The target is a TonB-dependent receptor domain-containing protein from Paracoccus, and the sequence used may represent only one domain of it. The binding site lies mainly along the target's C-terminal strand, together with the loop leading into it and a few neighboring residues. All structures and binding outcomes described here came from computational prediction, and none was measured.

Target sequence: SNGIMAYASLSTSFSPNLGFVYDDASDTSGSPADPTQSTQREIGMKYAPQGTNLLFSAALFDIDQRDGVVLDASTGVNRQRQLDLNSRGLELEAQANWDNGWGVIASYAHQRVKIEKGATGTEGNELSATPNDTLSLWAKYDIRNGPLEGVGLGAGLRYVGESYGDDSNSITNDARTFVDLSVSYDLPQVPGVRMQLNVKNVFDQEKTTCTSGYCYRDEGRVWSASLSRRF

The starting design, an 87-residue minibinder: GPAAERTVRLVYDEDRGLLTLTVTYRSLDPDEPRYEQEVFYFRDPDRPDADDPDARPYLLRIEVEFDGDRVRARFYDDDGRVLVVEI

In silico complex, binder last:
Amino acid sequence: SNGIMAYASLSTSFSPNLGFVYDDASDTSGSPADPTQSTQREIGMKYAPQGTNLLFSAALFDIDQRDGVVLDASTGVNRQRQLDLNSRGLELEAQANWDNGWGVIASYAHQRVKIEKGATGTEGNELSATPNDTLSLWAKYDIRNGPLEGVGLGAGLRYVGESYGDDSNSITNDARTFVDLSVSYDLPQVPGVRMQLNVKNVFDQEKTTCTSGYCYRDEGRVWSASLSRRF
Amino acid sequence: GPAAERTVRLVYDEDRGLLTLTVTYRSLDPDEPRYEQEVFYFRDPDRPDADDPDARPYLLRIEVEFDGDRVRARFYDDDGRVLVVEI
């Protein structure tokens, strides 16, 4: 009648690790790596009203990870270390399609990933390169009549919130927003053939993202054109 | 419904000056899954490094022919080669 489903889940995972871990530069012998263990607690809902193509979902989650493996190159050689993390957050997702040619997909995540056990000075900090907020929107419109019948238009927005660029939380990655556009045309004279032009990152935003103290340039504007046929 | 899809895709990355041509075939029949792909790389001749020998080849011209129910694309590079794809 209302199309609502609610759920709660508890799941665990277990991943063995190879090799040795080292506590600091003075530890020349190391010890065997412990398996990575994760426990996820989640409650959520999904809403799919009957007679529609609408779908909504929301979830609250709490994930504990023990003994995750990272590489530490600070001693001049790559060494493994293990850390414990906690992640808490909210995920939202919606999609909708209408008979008039419009369609929308949206997703939003808010999360906080904290180092519970790690290198000296990092405990209690946020894990590097884990944005607190991400948002993705895409809208399309398919023209169904008139001289432009067969044309599809699309526009989207991708938001990546602030994050830290190192586990000491001394470097900040700024929030950034990318806009994408799409146009397509289904050729009426040649059934099954579609032309498409896409532009990702329309405004050519070139930001730098740092993780674990290493910084990399984000991808810039990318053009894509395609011609495809289903037969 | 349709049993297969063929796609010719051209992607241009302005920051790298890199043009990637992908020709893809995939089966839409769940009982006979098949995927084939060929990838070709071209440099942008209008970039500052276009005269670099390591930046060759670059794409000079694209022709798309529509003849009845036939669709054919031709890709001409700077070395005199022509790639022909029937879609």
């Amino acid at each position: 009648s209302n199309g609502i489903m609610a759920y709660a889940s508890l799941s665990t995972s277990f991943s063995p690790n190879l090799g040795f871990v080292y506590d600091d530069a003075s530890d020349t012998s190391g010890s065997p790596a412990d398996p990575t263990q994760s426990t996820q607690r989640e409650i959520g809902m999904k809403y799919a009203p009957q007679g529609t193509n609408l779908l909504f979902s929301a979830a609250l989650f709490d994930i504990d990870q023990r003994d995750g493996v990272v590489l530490d190159a600070s001693t001049g050689v790559n060494r493994q270390r293990q850390l414990d993390l906690n992640s808490r957050g909210l995920e939202l997702e919606a999609q909708a399609n209408w008979d008039n040619g419009w369609g929308v997909i949206a997703s939003y995540a808010h999360q906080r990933v904290k180092i519970e056990k790690g290198a000296t000075g990092t405990e209690g900090n946020e894990l590097s390169a884990t944005p607190n907020d991400t948002l993705s929107l895409w809208a399309k419109y398919d023209i169904r009549n008139g001289p432009l019948e067969g044309v599809g238009l699309g526009a989207g927005l991708r938001y990546v919130g602030e994050s830290y660029g190192d586990d000491s939380n001394s470097i900040t990655n700024d929030a950034r927003t990318f806009v994408d556009l799409s146009v397509s045309y289904d050729l009426p004279q040649v059934p099954g053939v579609r032309m498409q032009l896409n532009v990702k990152n329309v405004f050519d935003q070139e930001k730098t993202t740092c993780t674990s103290g290493y910084c990399y340039r984000d991808e810039g504007r990318v053009w894509s054109a395609s011609l495809s046929r289903r037969f | 419904g349709p049993a297969a899809e063929r796609t010719v895709r051209l992607v241009y990355d302005e920051d790298r000056g890199l043009l990637t041509l992908t020709v893809t075939y995939r089966s839409l029949d769940p009982d006979e899954p098949r995927y084939e792909q060929e990838v070709f790389y071209f440099r942008d001749p209008d970039r500052p490094d276009a005269d670099d020998p390591d930046a060759r080849p670059y794409l000079l011209r694209i022709e798309v022919e529509f003849d009845g129910d036939r669709v054919r694309a031709r890709f001409y590079d700077d070395d005199g080669r022509v790639l022909v794809v029937e879609i």

The binder's first strand paired with the target's last through backbone hydrogen bonds, running from target Phe231 at one end to target Arg221 at the other. Each new design was made from the best so far, called the working design, and compared with it.

In the variant with Glu86 to Asp and Ile87 to Leu, the predicted bond with the target was stronger than in the starting design. Position 86 had no lasting contact in either form. Leu87, at the binder's C-terminus, kept isoleucine's packing against target Leu227, Ser228 and Arg229 and its backbone hydrogen bond to Arg229, while binder Val64 newly reached target Leu227. Leucine branches farther from the backbone and may have fitted this patch better, though the two substitutions were not separated. This became the working design.

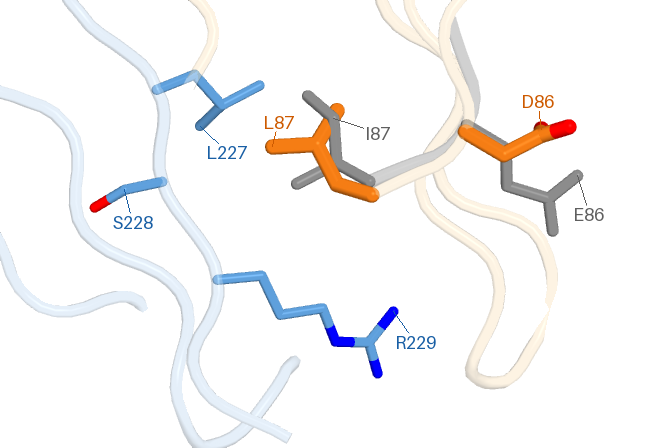
Ile87 to Leu and Glu86 to Asp near target Leu227, Ser228 and Arg229, with old side chains gray, new ones orange and target residues blue. Here and below, any dashes link polar atoms that lie close in one sampled model; the text counts only contacts that most of the models share.

When Glu14 to Asp and Asp69 to Phe were tried, modelled binding dropped. Glu14, in the loop after the first strand, had formed a salt bridge with target Arg221, hydrogen-bonded to target Trp223 and packed against both. Aspartate, one carbon shorter, lost these side-chain contacts while remaining near the like charge of target Asp204. Phe69 preserved the backbone hydrogen bond to target Arg229, so lost reach at position 14 was the likelier cause.

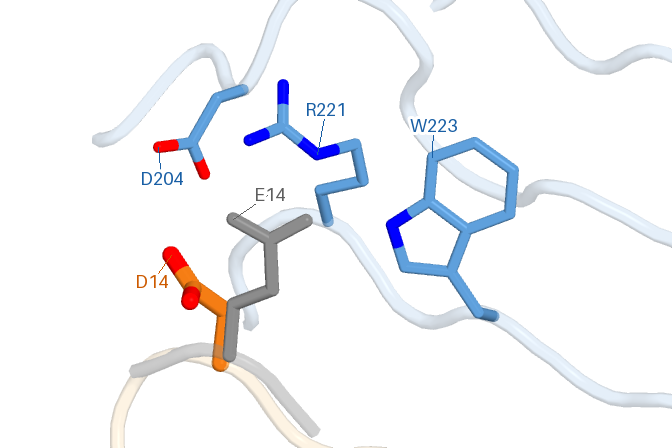
Glu14 to Asp beside target Asp204, Arg221 and Trp223.

From what the model said, Glu5 to Gln with Tyr25 to Arg likely diminished binding. Gln5 still lay against target Arg230 but, being neutral, could not keep the salt bridge. On the second strand, Arg25 gave up tyrosine's packing on target Phe231, and binder Leu87 also slipped off target Ser228. Either the lost charge pair or the lost aromatic contact could have been responsible.

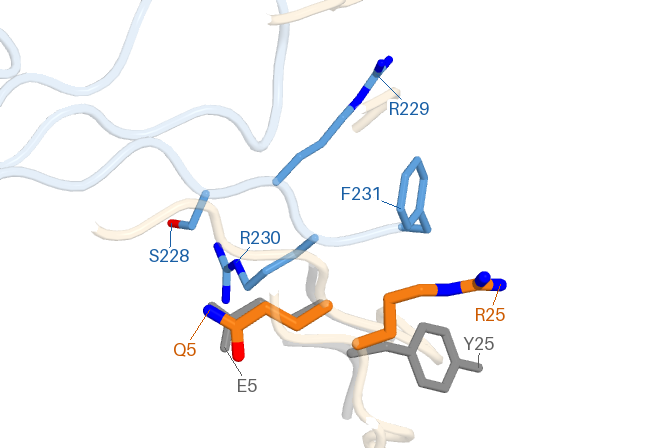
Glu5 to Gln and Tyr25 to Arg with target Ser228 through Phe231.

Ala3 to Asp, Tyr12 to Phe and Asp13 to Asn left the predicted hold on the target about as it was. Asp3 kept the backbone bond to target Phe231. Phe12 retained both the backbone bond and the packing with target Trp223, suggesting that tyrosine's hydroxyl was dispensable. Asn13 replaced a like-charge approach to target Glu219 with a hydrogen bond and touched target Val222, but this brought no net gain, and the substitutions were not kept.

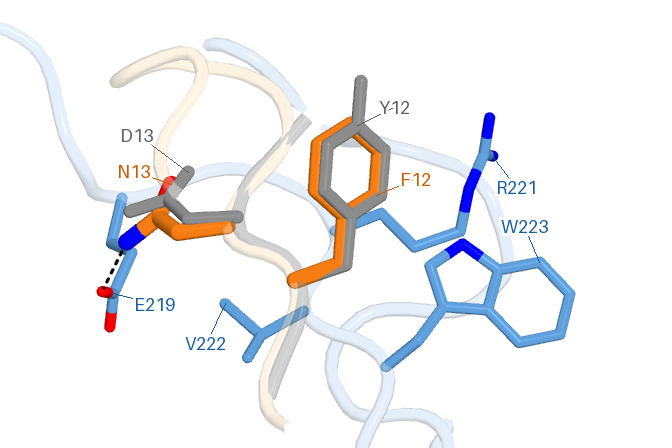
Tyr12 to Phe and Asp13 to Asn near target Glu219, Arg221, Val222 and Trp223.

With Tyr12 to Glu and Leu87 to Lys, the computed bond was far weaker than in the working design. The binder could not be placed reliably, so only the old contacts offered clues. Tyr12 had rested on target Trp223 and Leu87 on the patch around target Leu227, and putting charges at both sites probably spoiled largely nonpolar packing.

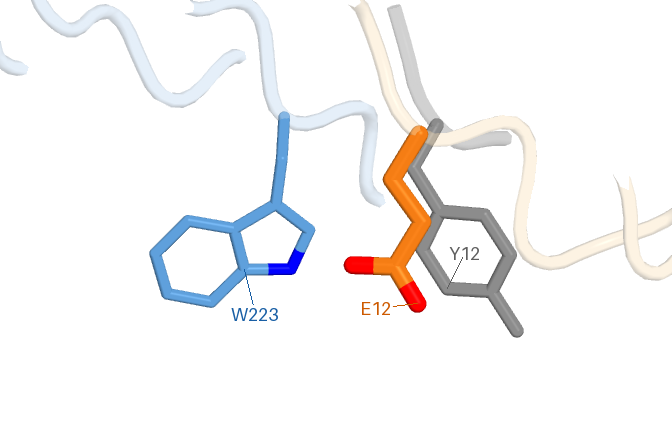
Tyr12 to Glu beside target Trp223, with the variant laid onto the earlier design's pose.

Arg6 to Met and Leu87 to Gly came next, and predicted binding fell sharply, leaving no dependable arrangement of the complex. Arg6 had made a backbone bond with target Arg229 and packed on target Phe231. Methionine could in principle make the same backbone bond, whereas glycine had no side chain to replace leucine's. That made position 87 a plausible culprit without clearing position 6.

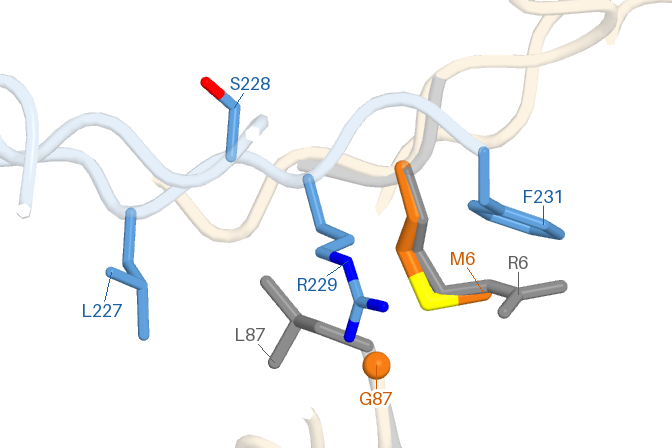
Arg6 to Met and Leu87 to Gly with target Leu227, Ser228, Arg229 and Phe231.

According to the model, Glu5 to Arg with Tyr12 to Phe likely cut binding severely. No trustworthy pose emerged. Since Phe12 had been tolerated earlier, suspicion fell on Arg5, which put a positive charge where glutamate had paired with target Arg230.

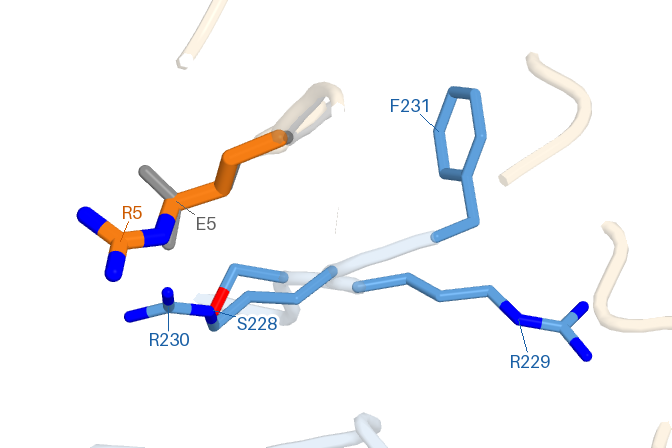
Glu5 to Arg near target Ser228 through Phe231.

Leu28 to Phe and Leu87 to Ser made the predicted hold much looser, and the binder's position was again uncertain. Leu28, in a loop, had packed on target Arg230, where a rigid ring may have fitted poorly. Serine was probably too small and polar to cover target Leu227 as leucine had.

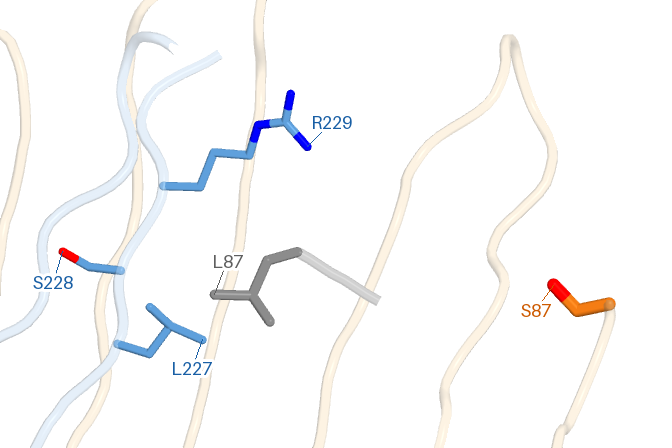
Leu87 to Ser near target Leu227, Ser228 and Arg229, with the variant superimposed on the earlier design's pose.

In the Thr7 to Tyr and Glu14 to Arg variant, the modelled bond was far weaker, with no credible docking to inspect. Thr7 had sat against target Ser228 in the paired strands, where tyrosine may have been too bulky. Arg14 reversed the charge that had engaged target Arg221, and the nearby target Asp204 apparently did not compensate.

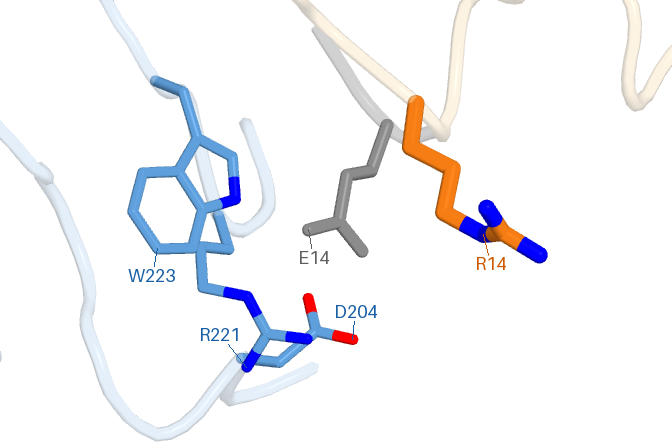
Glu14 to Arg with target Asp204, Arg221 and Trp223.

With Arg56 to Phe and Val71 to Ile, binding held steady, per the model. Loop position 56 made no persistent contact before or after. Val71, on the fifth strand, had only grazed target Val190, Val193, Leu227 and Arg229, and the larger isoleucine packed against Val193 and Arg229. However, binder Val64 lost touch with target Leu227, perhaps offsetting the gain. The working design stayed the same.

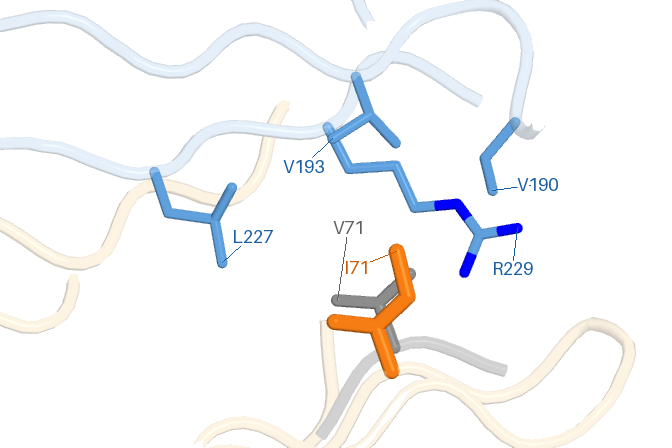
Val71 to Ile among target Val190, Val193, Leu227 and Arg229.

The model indicated that Arg6 to Leu with Leu87 to Ile likely reduced binding. Leu6 kept the backbone bond to target Arg229 but no longer packed on target Phe231, and binder Tyr25 lost that ring too. Ile87 held target Leu227 and Arg229 but not Ser228, and binder Val64 parted from Leu227. A new contact between binder Val11 and target Ser224 apparently did not make up for the thinner packing.

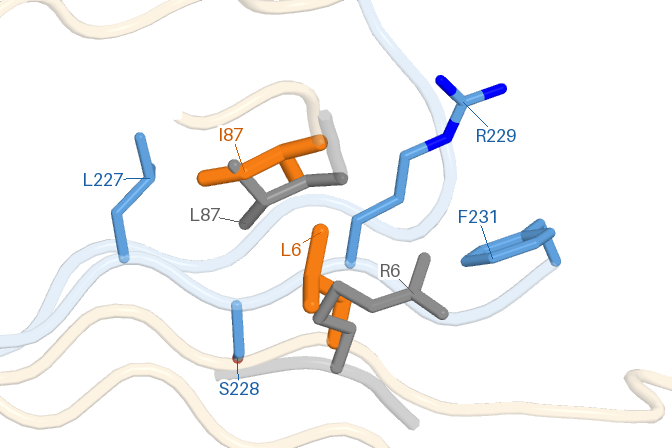
Leu87 to Ile and Arg6 to Leu with target Leu227, Ser228, Arg229 and Phe231.

Tyr25 to Phe, Val64 to Ile and Leu87 to Asn left the computed hold far looser. Phe25 still packed on target Phe231 and Ile64 on target Leu227, but Asn87 merely brushed target Arg229, having lost leucine's packing and backbone bond. Elsewhere, binder Val11 gained target Ser224 while binder Glu14 stopped packing on target Arg221. Asparagine is close to leucine in size, so its polarity was the most likely problem.

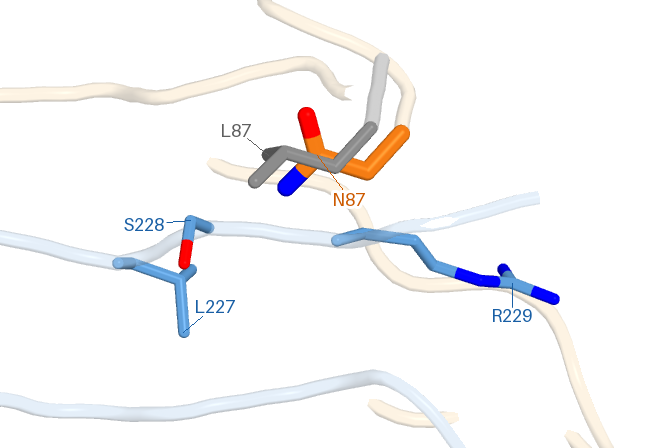
Leu87 to Asn beside target Leu227, Ser228 and Arg229.

In the Ala3 to Asp and Tyr58 to Arg variant, the predicted bond was about as strong as in the working design. Position 3 again bonded to target Phe231 through its backbone, which asks little of the side chain, and loop position 58 had no steady contact either way. Binder Leu87 lost target Ser228 at no evident cost. Neither substitution was kept.

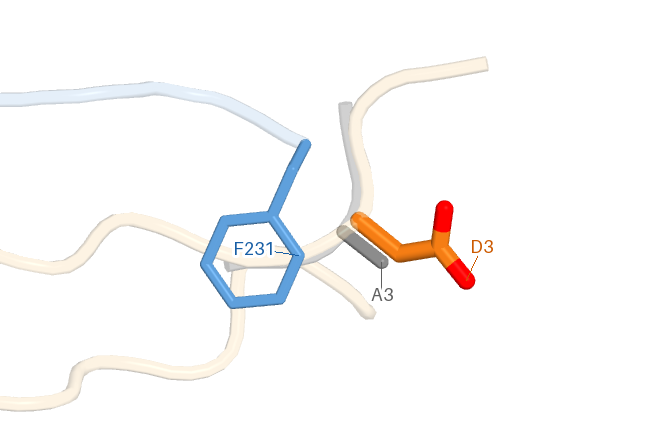
Ala3 to Asp next to target Phe231.

When Glu5 to Asn, Arg9 to Lys and Asp13 to Gly were tried, modelled binding dropped steeply and no reliable complex was found. Asparagine lacked the charge and length with which Glu5 had met target Arg230. Arg9 had packed on target Ser226, and lysine was a mild replacement. Glycine removed an acid near target Glu219 but may have made the strand's end too flexible. The individual effects could not be separated.

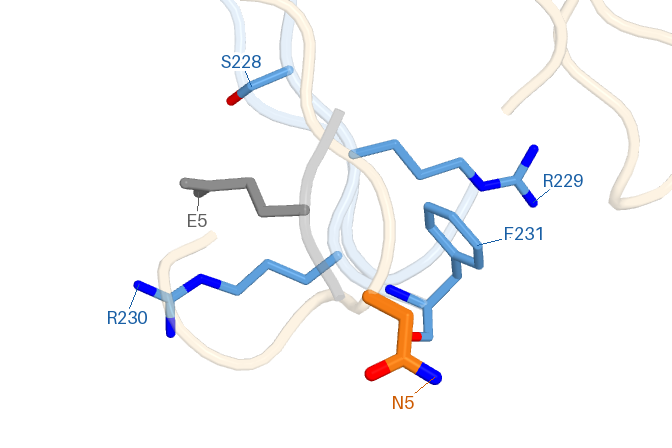
Glu5 to Asn near target Ser228 through Phe231, with the variant placed on the earlier design's pose.

By the model's account, Val8 to Phe with Arg9 to Leu likely weakened binding. Phe8 kept its backbone bond to target Leu227 and added packing there, and Leu9 still touched target Ser226. Binder Val11 and Val71 also gained contacts, with target Ser224 and Arg229 respectively. Yet binder Glu14 lost its backbone bond to target Arg221, so the extra bulk may have disturbed the strand pairing farther along.

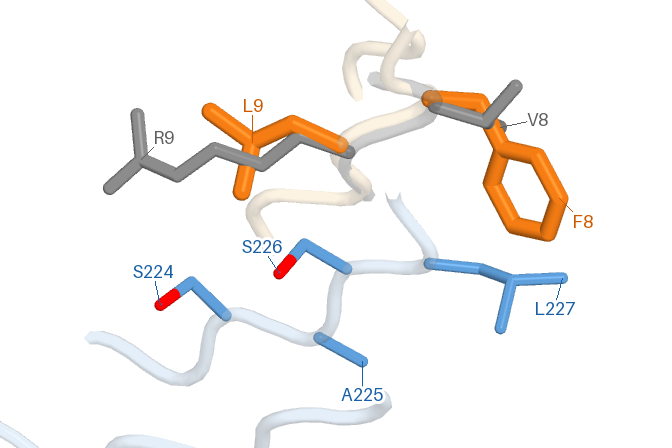
Val8 to Phe and Arg9 to Leu along target Ser224 through Leu227.

Ala3 to Val, Ala55 to Asp and Val71 to Ile left the predicted hold tighter. Val3 kept the backbone bond to target Phe231, and valine generally favors strands. Loop position 55 had no stable contact in either form. Ile71 again packed on target Val193 and Arg229, this time without binder Val64 leaving target Leu227. Because Ile71 had brought no gain in its earlier pairing, it could not take the credit alone. All three substitutions entered the working design.

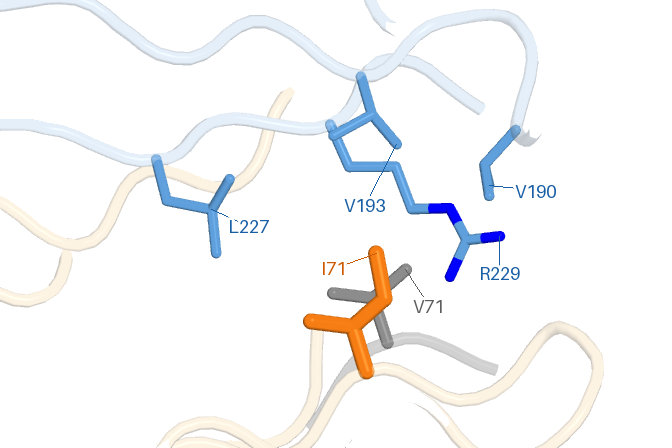
Val71 to Ile with target Val190, Val193, Leu227 and Arg229.

In the Asp15 to Ala and Arg47 to Asp variant, the computed bond was stronger than in the working design. Asp15, in the loop after the first strand, had hydrogen-bonded to the backbone of target Gly220 but sat near the negative charges of target Asp204 and Glu206. Alanine only skimmed Gly220 and carried no charge, so relief from repulsion may have outweighed the lost bond. Loop position 47 made no regular contact, though an indirect effect remained possible. Both substitutions were kept.

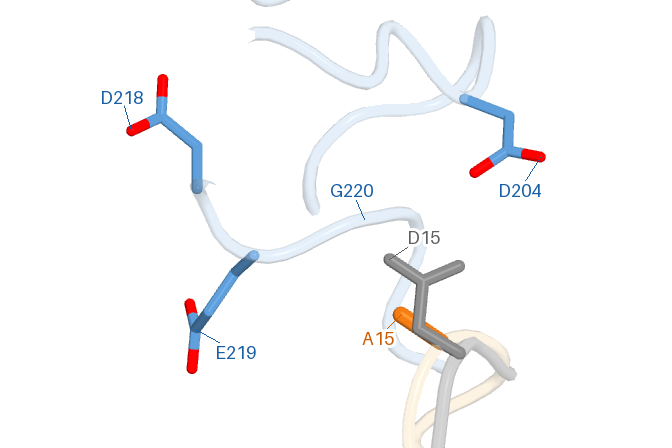
Asp15 to Ala near target Asp204, Asp218, Glu219 and Gly220.

That design was the best overall, with a confidently modelled interface and far better predicted binding than the start. It carried Ala3 to Val, Asp15 to Ala, Arg47 to Asp, Ala55 to Asp, Val71 to Ile, Glu86 to Asp and Ile87 to Leu.

Its sequence: GPVAERTVRLVYDEARGLLTLTVTYRSLDPDEPRYEQEVFYFRDPDDPDADDPDDRPYLLRIEVEFDGDRIRARFYDDDGRVLVVDL

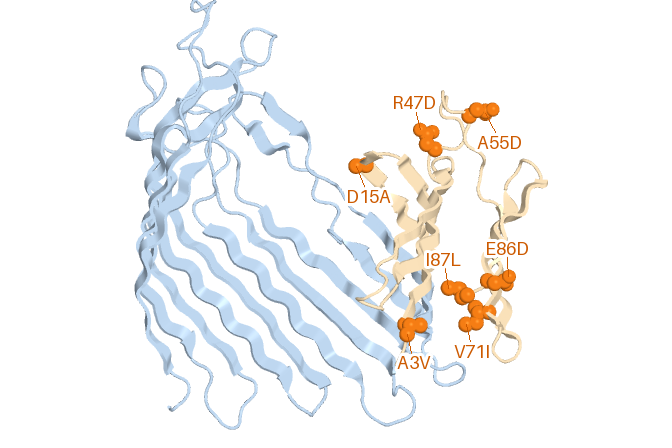
The whole final complex, with the target pale blue, the binder pale orange and side chains that differ from the start shown as orange spheres.

For this target, the predictions favored a binder strand that paired without interruption along target Arg221 to Phe231, with a glutamate near each end: binder Glu5 for target Arg230, and binder Glu14 for target Arg221 and Trp223. They also favored an aromatic ring at binder position 12 against target Trp223, Arg6 near target Phe231, and leucine at position 87 against target Leu227 and Arg229. The best design added isoleucine at 71 against target Val193 and a small neutral residue at 15, near the target's acidic loop residues, while position 3 accepted varied side chains. Since substitutions always came in groups, each preference is an inference. The changes to avoid, by these predictions, were shortening, neutralizing or reversing the two glutamates, placing large rings at positions 7 or 8, and putting glycine or a polar or charged residue at position 87.